# Reading the interface of a minibinder for a bacterial pyrophosphohydrolase

Our target is a bacterial (deoxy)nucleoside triphosphate pyrophosphohydrolase, and our binder is an 85-residue helical protein.

Target sequence: MEALMGVVLCQDSIKEKKQIFATERGYGEFKGQWEFPGGKIEEGETPQQALVREIREELEASIRVGDLIDTIEYDYPTFHLSMDCFWAKIISGKIVLKEAESAKWLIRDELDSIQWLPADESLIEKIGAALQFAWKDGE

Starting binder: GDEALVDALIDQFNRRMAEGMPEIRQGPTLEGRLAQRRSLFLSGLAKLLKEIEDKSEEVKRELHRRIKRILDGFRAEIRAEEAAQ

Structure prediction before any mutation:
Amino acid sequence: MEALMGVVLCQDSIKEKKQIFATERGYGEFKGQWEFPGGKIEEGETPQQALVREIREELEASIRVGDLIDTIEYDYPTFHLSMDCFWAKIISGKIVLKEAESAKWLIRDELDSIQWLPADESLIEKIGAALQFAWKDGE
Amino acid sequence: GDEALVDALIDQFNRRMAEGMPEIRQGPTLEGRLAQRRSLFLSGLAKLLKEIEDKSEEVKRELHRRIKRILDGFRAEIRAEEAAQ
């Protein structure tokens, strides 16, 4: 069992469309595929604390973590992935990519313009529906 | 007609919500139950969007309008349950 945390950073664009933030892997088996930032929970952390730490480390940004979107369960050949994915918003800092190869802010119509990690595909459908209906998380 | 199609899609959405609720009600915490309700609702919306991809713009507009009202009601229910804890 690999237990991970992920975060879907959401912001309003100038044209009032909501955007989400995705990062591209630069190496490994899934090089060139896209995912959400996040990582593992360290001893003594809540999920929210882990995500705040990971985003500060990976992106040099401070976030407010919102509601859980879903828990992704995915079977890889050698282990089972369980990933809790949360909505979040940046409250301060400018994004600096410390690890990812590249990154994009995507509106709903752009979600199918990149190749997502296989484990994330079901989450993308839920995110797309949320963006279509202007889902207001954490309000 | 188009109205009958939208009615059928909304009925199916409502049946999916009802089918998922019994397991959710067994959840041990309010926070967990509400999270599962949100997830079930989003899953149902995603299915509806796929089901109307090839339908007319009139069907899509009518479904969007109906779903917006349902979403507003759902949000009100969630807020009420949070306030009642």
């Amino acid at each position: 069992m690999e237990a991970l945390m992920g975060v879907v950073l959401c912001q309003d664009s100038i044209k009032e469309k909501k955007q989400i933030f995705a990062t591209e892997r630069g190496y490994g088996e899934f090089k060139g595929q896209w995912e959400f930032p996040g990582g593992k929970i360290e001893e003594g952390e809540t999920p929210q604390q882990a995500l705040v730490r990971e985003i500060r480390e990976e992106l040099e940004a401070s976030i407010r973590v919102g509601d859980l979107i879903d828990t992704i369960e995915y079977d890889y050949p050698t282990f089972h992935l369980s990933m809790d994915c949360f909505w979040a918003k940046i409250i301060s800092g400018k994004i600096v990519l410390k690890e990812a190869e590249s990154a994009k802010w995507l509106i709903r119509d752009e979600l199918d313009s990149i190749q997502w990690l296989p484990a994330d595909e079901s989450l993308i459908e839920k995110i797309g529906a949320a963006l279509q209906f202007a889902w207001k998380d954490g309000e | 007609g188009d109205e009958a199609l939208v009615d059928a899609l909304i009925d199916q959405f409502n049946r999916r919500m009802a089918e998922g609720m019994p397991e959710i009600r067994q959840g041990p915490t309010l926070e967990g139950r509400l999270a599962q309700r949100r997830s079930l609702f989003l899953s149902g919306l995603a299915k509806l969007l796929k089901e109307i991809e090839d339908k007319s713009e009139e069907v899509k507009r009518e479904l969007h309008r109906r779903i917006k009202r349902i979403l507003d009601g759902f949000r009100a229910e969630i807020r009420a349950e949070e306030a009642a804890q």

The binder meets the target through its second and third helices. From helix 2, F41, L42, L45 and L49 cover a nonpolar patch formed by target A129, A130, F133 and W135. Around them, binder R38 and K50 form salt bridges with target D67 and E125, and binder S39 hydrogen-bonds to target D70 and K126. From helix 3, H64, I67, L71 and F74 lie along target Q132, F133 and W135, while binder R75 hydrogen-bonds to the backbone of target A134.

All structures and outcomes here are computed predictions, not measurements. Each mutant is compared with the working design, meaning the best design so far, which at first is the starting binder.

## 1. L71->F

With L71->F, the binder is predicted to hold the target less tightly. The leucine rests against target W135, whereas the mutant has no reliable bound structure. A rigid aromatic ring may be too bulky here, and L71 stays.

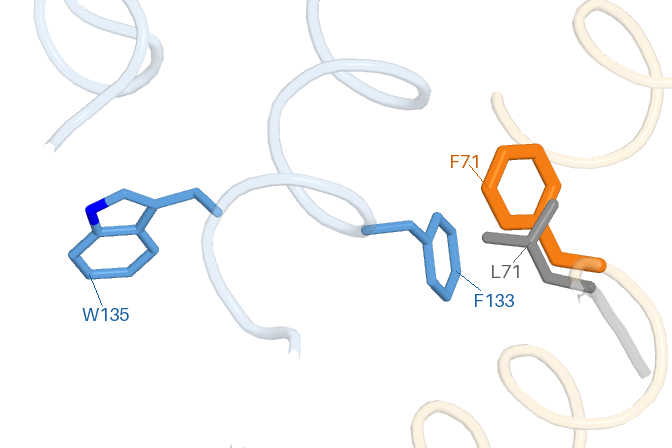
L71->F beside target F133 and W135, with the old side chain in gray, the new one in orange and target residues in blue. In every panel, a dashed line is a polar contact in that particular model; the discussion ignores those that don't recur across predictions.

## 2. L42->V and F74->Y

If L42->V and F74->Y were made, predicted binding would be badly compromised. Binder L42 reaches target K126, A130 and W135, and binder F74 also touches W135. Valine shortens the first side chain and tyrosine adds a hydroxyl to the second. Either could disturb the packing, but the complex is too uncertain to show which, and we discard both.

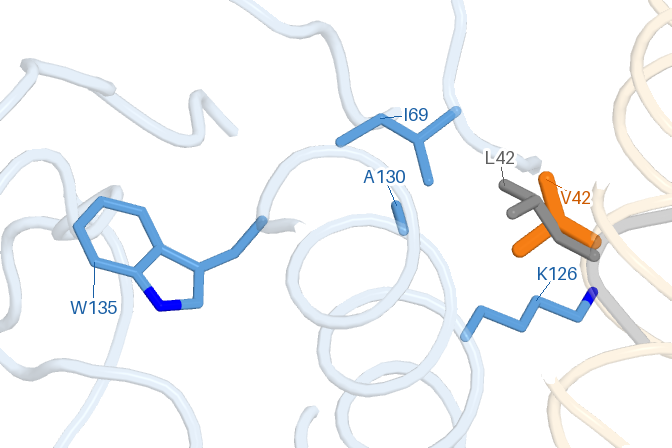
L42->V among target I69, K126, A130 and W135.

## 3. S43->D

When S43->D is introduced, modelled binding declines. The serine only grazes target K126. An aspartate might seem a natural partner for that lysine, yet no dependable binding mode emerges, and the contacts do not explain why. We keep S43.

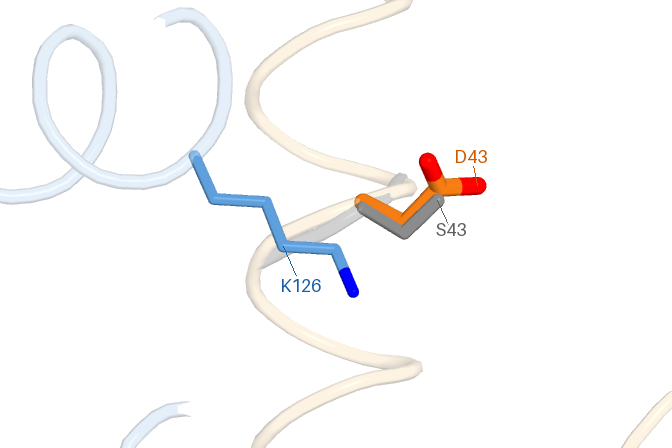
S43->D next to target K126.

## 4. A35->L

With A35->L, the computed grip on the target is weaker. The alanine just brushes target L68, and with leucine the binder can no longer be placed with confidence. There may be little room for a larger group, so A35 remains.

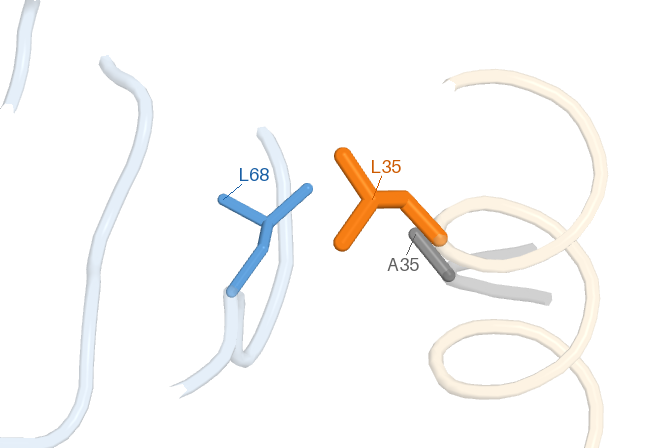
A35->L next to target L68.

## 5. A35->V and L71->Y

Making A35->V and L71->Y would be expected to weaken binding greatly. The placement is again uncertain, so we cannot follow the original contacts with target L68 and W135. Both mutations add bulk where added bulk has already cost something, although their shares cannot be separated. Neither is kept.

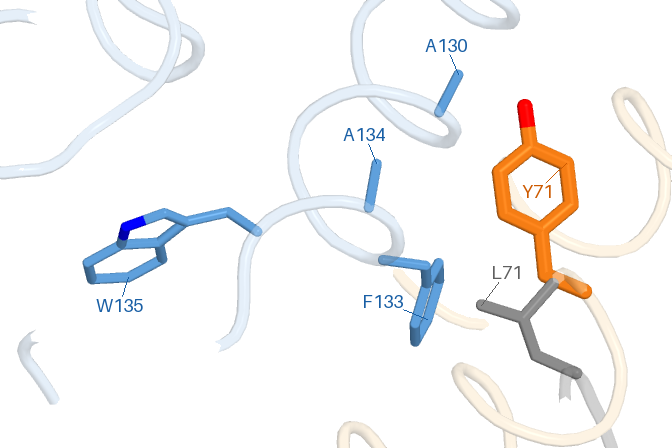
L71->Y among target A130, F133, A134 and W135.

## 6. L49->P and K50->Y

When L49->P and K50->Y enter the working design, predicted binding falls and no trustworthy complex results. Binder L49 normally covers target A129, Q132 and F133, and binder K50 pairs with target E125. Proline lacks the backbone NH that a helix uses, and tyrosine cannot form a salt bridge. Either might matter, and we drop the pair.

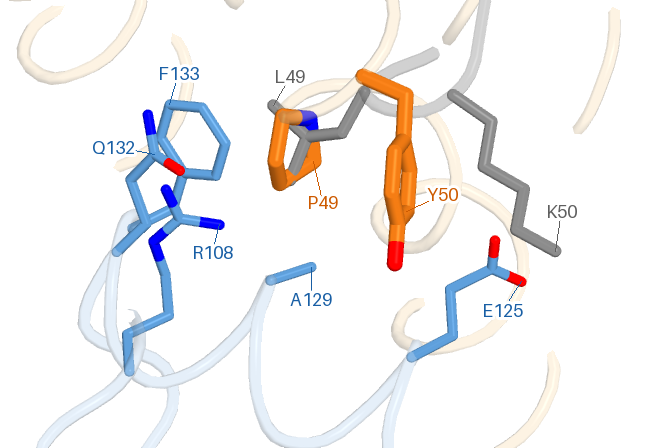
L49->P and K50->Y facing target E125, A129, Q132 and F133.

## 7. K50->A and H64->F

With K50->A and H64->F, the binder is predicted to bind about as tightly as before. Alanine gives up the salt bridge to target E125, while phenylalanine lies against target Q132 and F133 just as histidine does. The bridge may contribute little, or the new ring may offset its loss. The working design is unchanged.

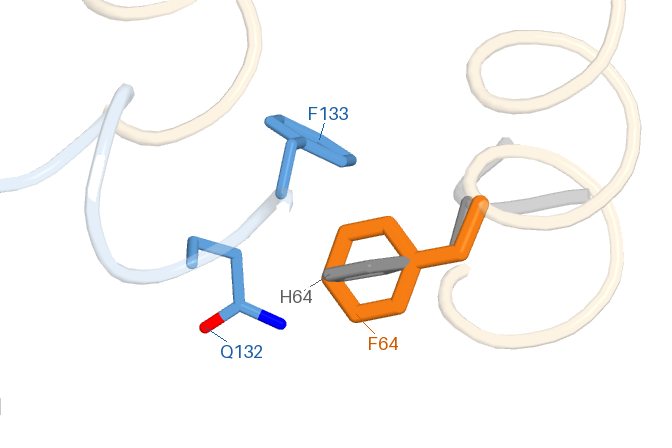
H64->F beside target Q132 and F133.

## 8. S43->A and F74->Y

If S43->A and F74->Y were made, binding would be expected to suffer. One removes a hydroxyl near target K126, the other adds one beside target W135, and the resulting complex is poorly defined. Both mutants carrying Y74 lose ground, which casts suspicion on it, but neither tests it alone. We set both mutations aside.

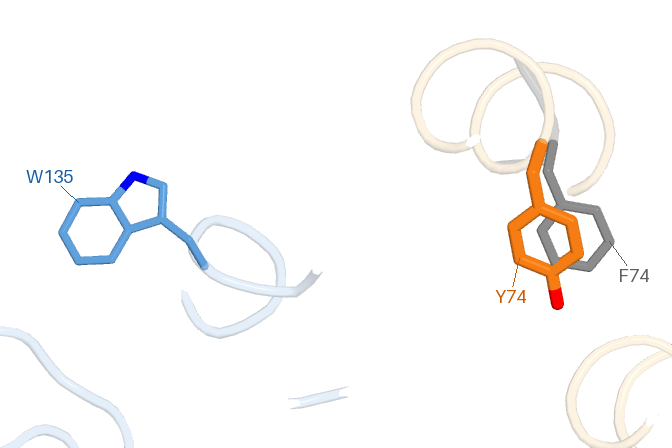
F74->Y beside target W135.

## 9. S39->A and L42->I

On introducing S39->A and L42->I, computed binding drops steeply, with no convincing bound arrangement. Alanine cannot make the serine's hydrogen bonds to target D70 and K126. Isoleucine, like valine earlier, branches close to the backbone and may fit less well than leucine between target A130 and W135. Either explanation is plausible, and S39 and L42 both stay.

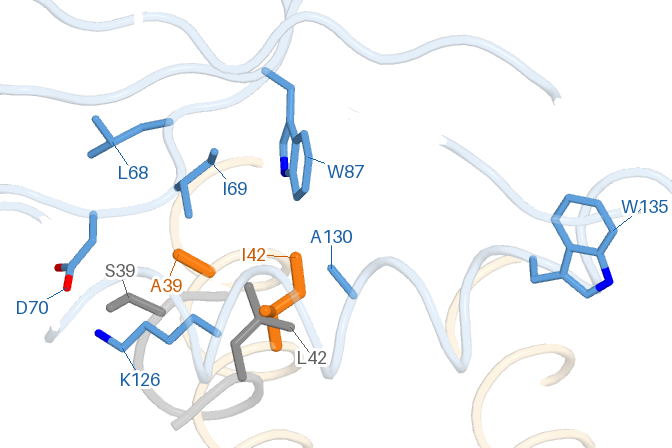
L42->I and S39->A near target D70, K126, A130 and W135.

## 10. I67->M and L71->V

With I67->M and L71->V, predicted binding is tighter. Binder M67 keeps the contact that isoleucine has with target F133, and position 71 shifts from target W135 to F133 and A134. Binder E82 also comes near target D67, a potentially unfavorable meeting of negative charges.

A compact valine and a flexible methionine may settle better around target F133. That would agree with the losses seen with rings at 71, though neither mutation can take the credit alone. This mutant becomes the working design.

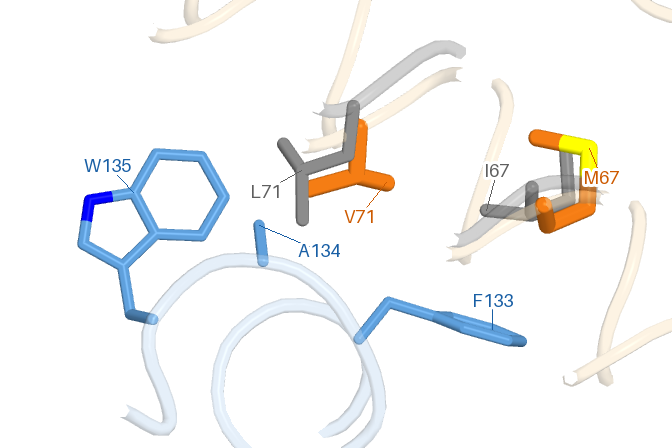
L71->V and I67->M against target F133, A134 and W135.

## 11. K68->Q

Making K68->Q would be expected to improve binding. The lysine has no lasting contact with the target, whereas glutamine leans against target F133 and hydrogen-bonds to its backbone. Binder H64 also gains a hydrogen bond to the backbone of target Q132, and binder R75 now contacts target K136 and bonds to its backbone.

Backbone groups at the end of a helix often lack partners, and the glutamine amide probably supplies one here. We carry Q68 forward.

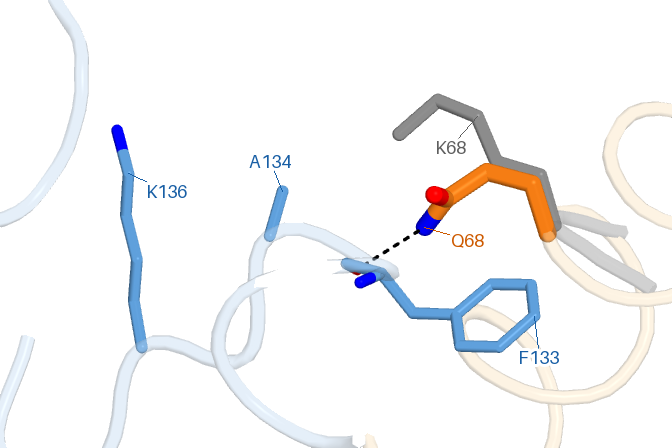
K68->Q near target F133, A134 and K136.

## 12. Q36->K and R75->Q

When Q36->K and R75->Q are introduced, modelled binding improves greatly. Position 36 makes no stable target contact before or after. Binder Q75, like the arginine, touches target W135 and K136 and hydrogen-bonds to the K136 backbone.

These unchanged contacts do not explain the gain. Removing a positive charge beside target K136 may help, but we cannot separate that from any effect of binder K36. Both mutations join the working design.

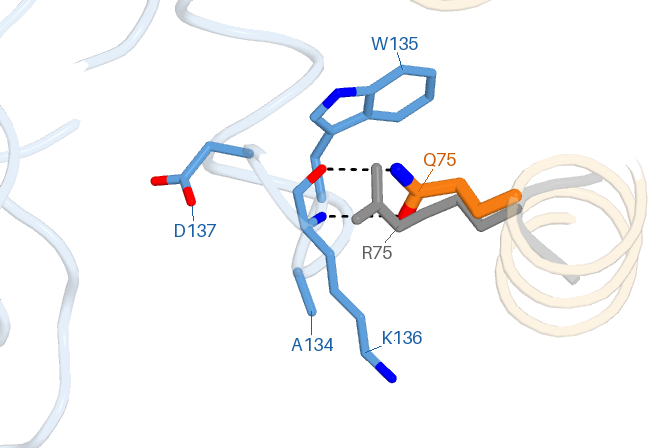
R75->Q alongside target A134, W135, K136 and D137.

## 13. F41->N

With F41->N, the predicted hold on the target is far weaker, and the binder has no well-defined position. The phenylalanine sits against target W135. A small, polar asparagine probably cannot replace that broad nonpolar surface. Because this is a single mutation, it is direct evidence that position 41 matters, and F41 stays.

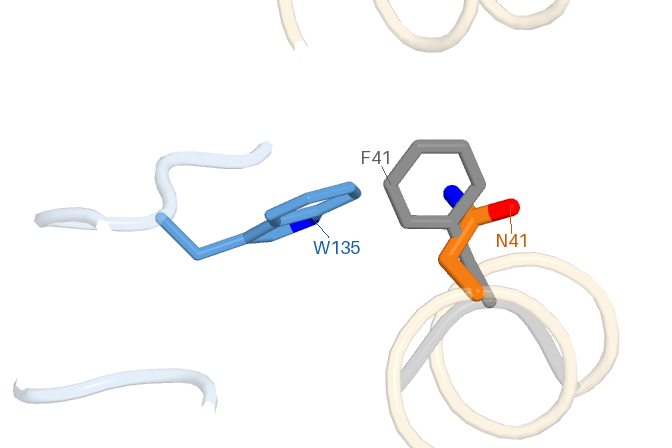
F41->N beside target W135.

## 14. A35->M and A46->L

If A35->M and A46->L were made, computed binding would be severely compromised. Binder M35 now presses against target L68, and binder L46 touches target E125 as the alanine does. Target K126 gains a hydrogen bond from binder S43 but loses its contact with binder L42.

The larger side chains may nudge helix 2 out of its seat, so a new contact need not mean a better fit. We keep both alanines.

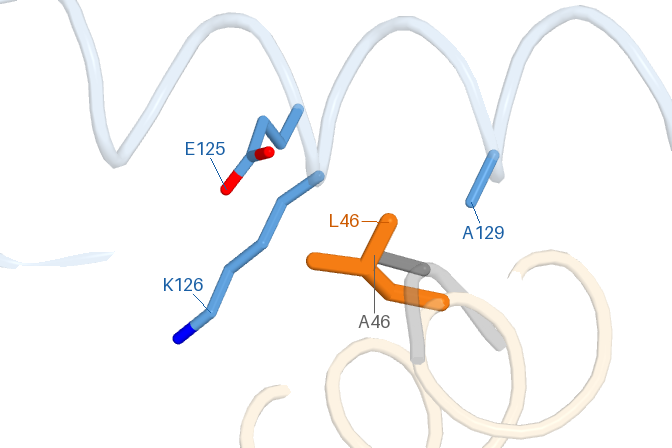
A46->L near target E125, K126 and A129.

## 15. K50->R and H64->L

When K50->R and H64->L are introduced, predicted binding holds roughly steady. Arginine preserves the salt bridge to target E125. Leucine still lies against target Q132 and F133 but cannot make the histidine's backbone hydrogen bond. Binder R38 also loses its salt bridge to target D67. These polar contacts may be modest contributors, or their loss may be offset. Neither mutation is adopted.

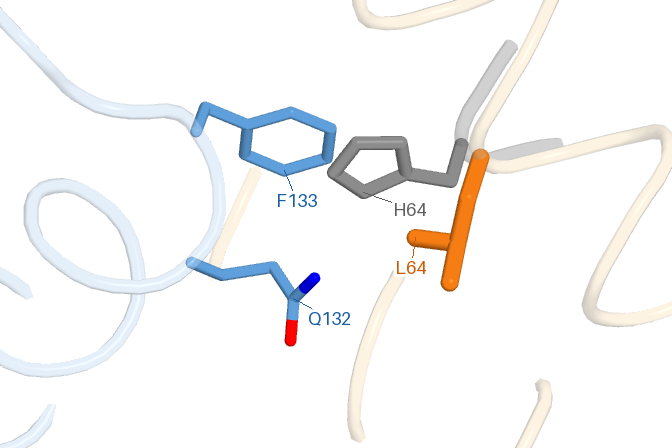
H64->L beside target Q132 and F133.

## 16. Q68->F and F74->K

With Q68->F and F74->K, the binder is expected to bind much less tightly. Binder F68 still touches target F133 but loses the hydrogen bond to its backbone, and binder K74 gives up the contact with target W135. Both losses could contribute, and we keep Q68 and F74.

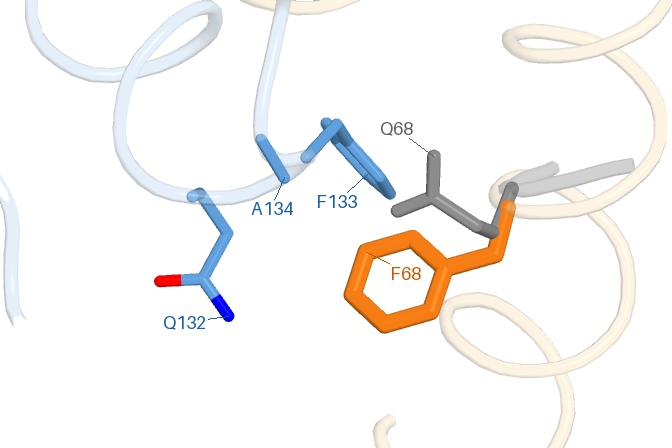
Q68->F near target Q132, F133 and A134.

## What the target wants from a binder

The best design is mutant 12, which carries Q36->K, I67->M, K68->Q, L71->V and R75->Q. Its interface is modelled with confidence, and its predicted binding is far better than that of the starting binder.

Final binder: GDEALVDALIDQFNRRMAEGMPEIRQGPTLEGRLAKRRSLFLSGLAKLLKEIEDKSEEVKRELHRRMQRIVDGFQAEIRAEEAAQ

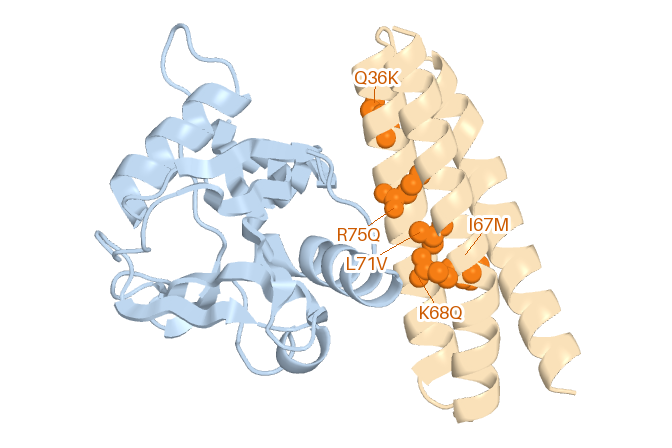
The whole final complex, with the target in pale blue, the binder in pale orange and the side chains that differ from the start as orange spheres.

The predictions favor a close nonpolar fit around target F133 and W135. Binder F41 has the clearest support, with L42 and F74 backed by paired mutations and L45 and L49 completing the surface. Position 71 seems to suit a compact aliphatic side chain: valine, adopted along with M67, touches both target rings in the final model.

Around this core, the predictions favor neutral hydrogen-bonding groups that reach the target backbone, namely binder Q68 and Q75, the latter tested only together with K36. Binder S39 also appears worth keeping for its bonds to target D70 and K126. Binder positions 50 and 64 look more tolerant, at least when changed together.

The models discourage added bulk at binder position 35, aromatic rings at 71, aspartate at 43 and a small polar residue at 41. On the weaker evidence of paired mutations, they also discourage valine or isoleucine at 42, leucine at 46, proline at 49, phenylalanine at 68, and tyrosine or lysine at 74.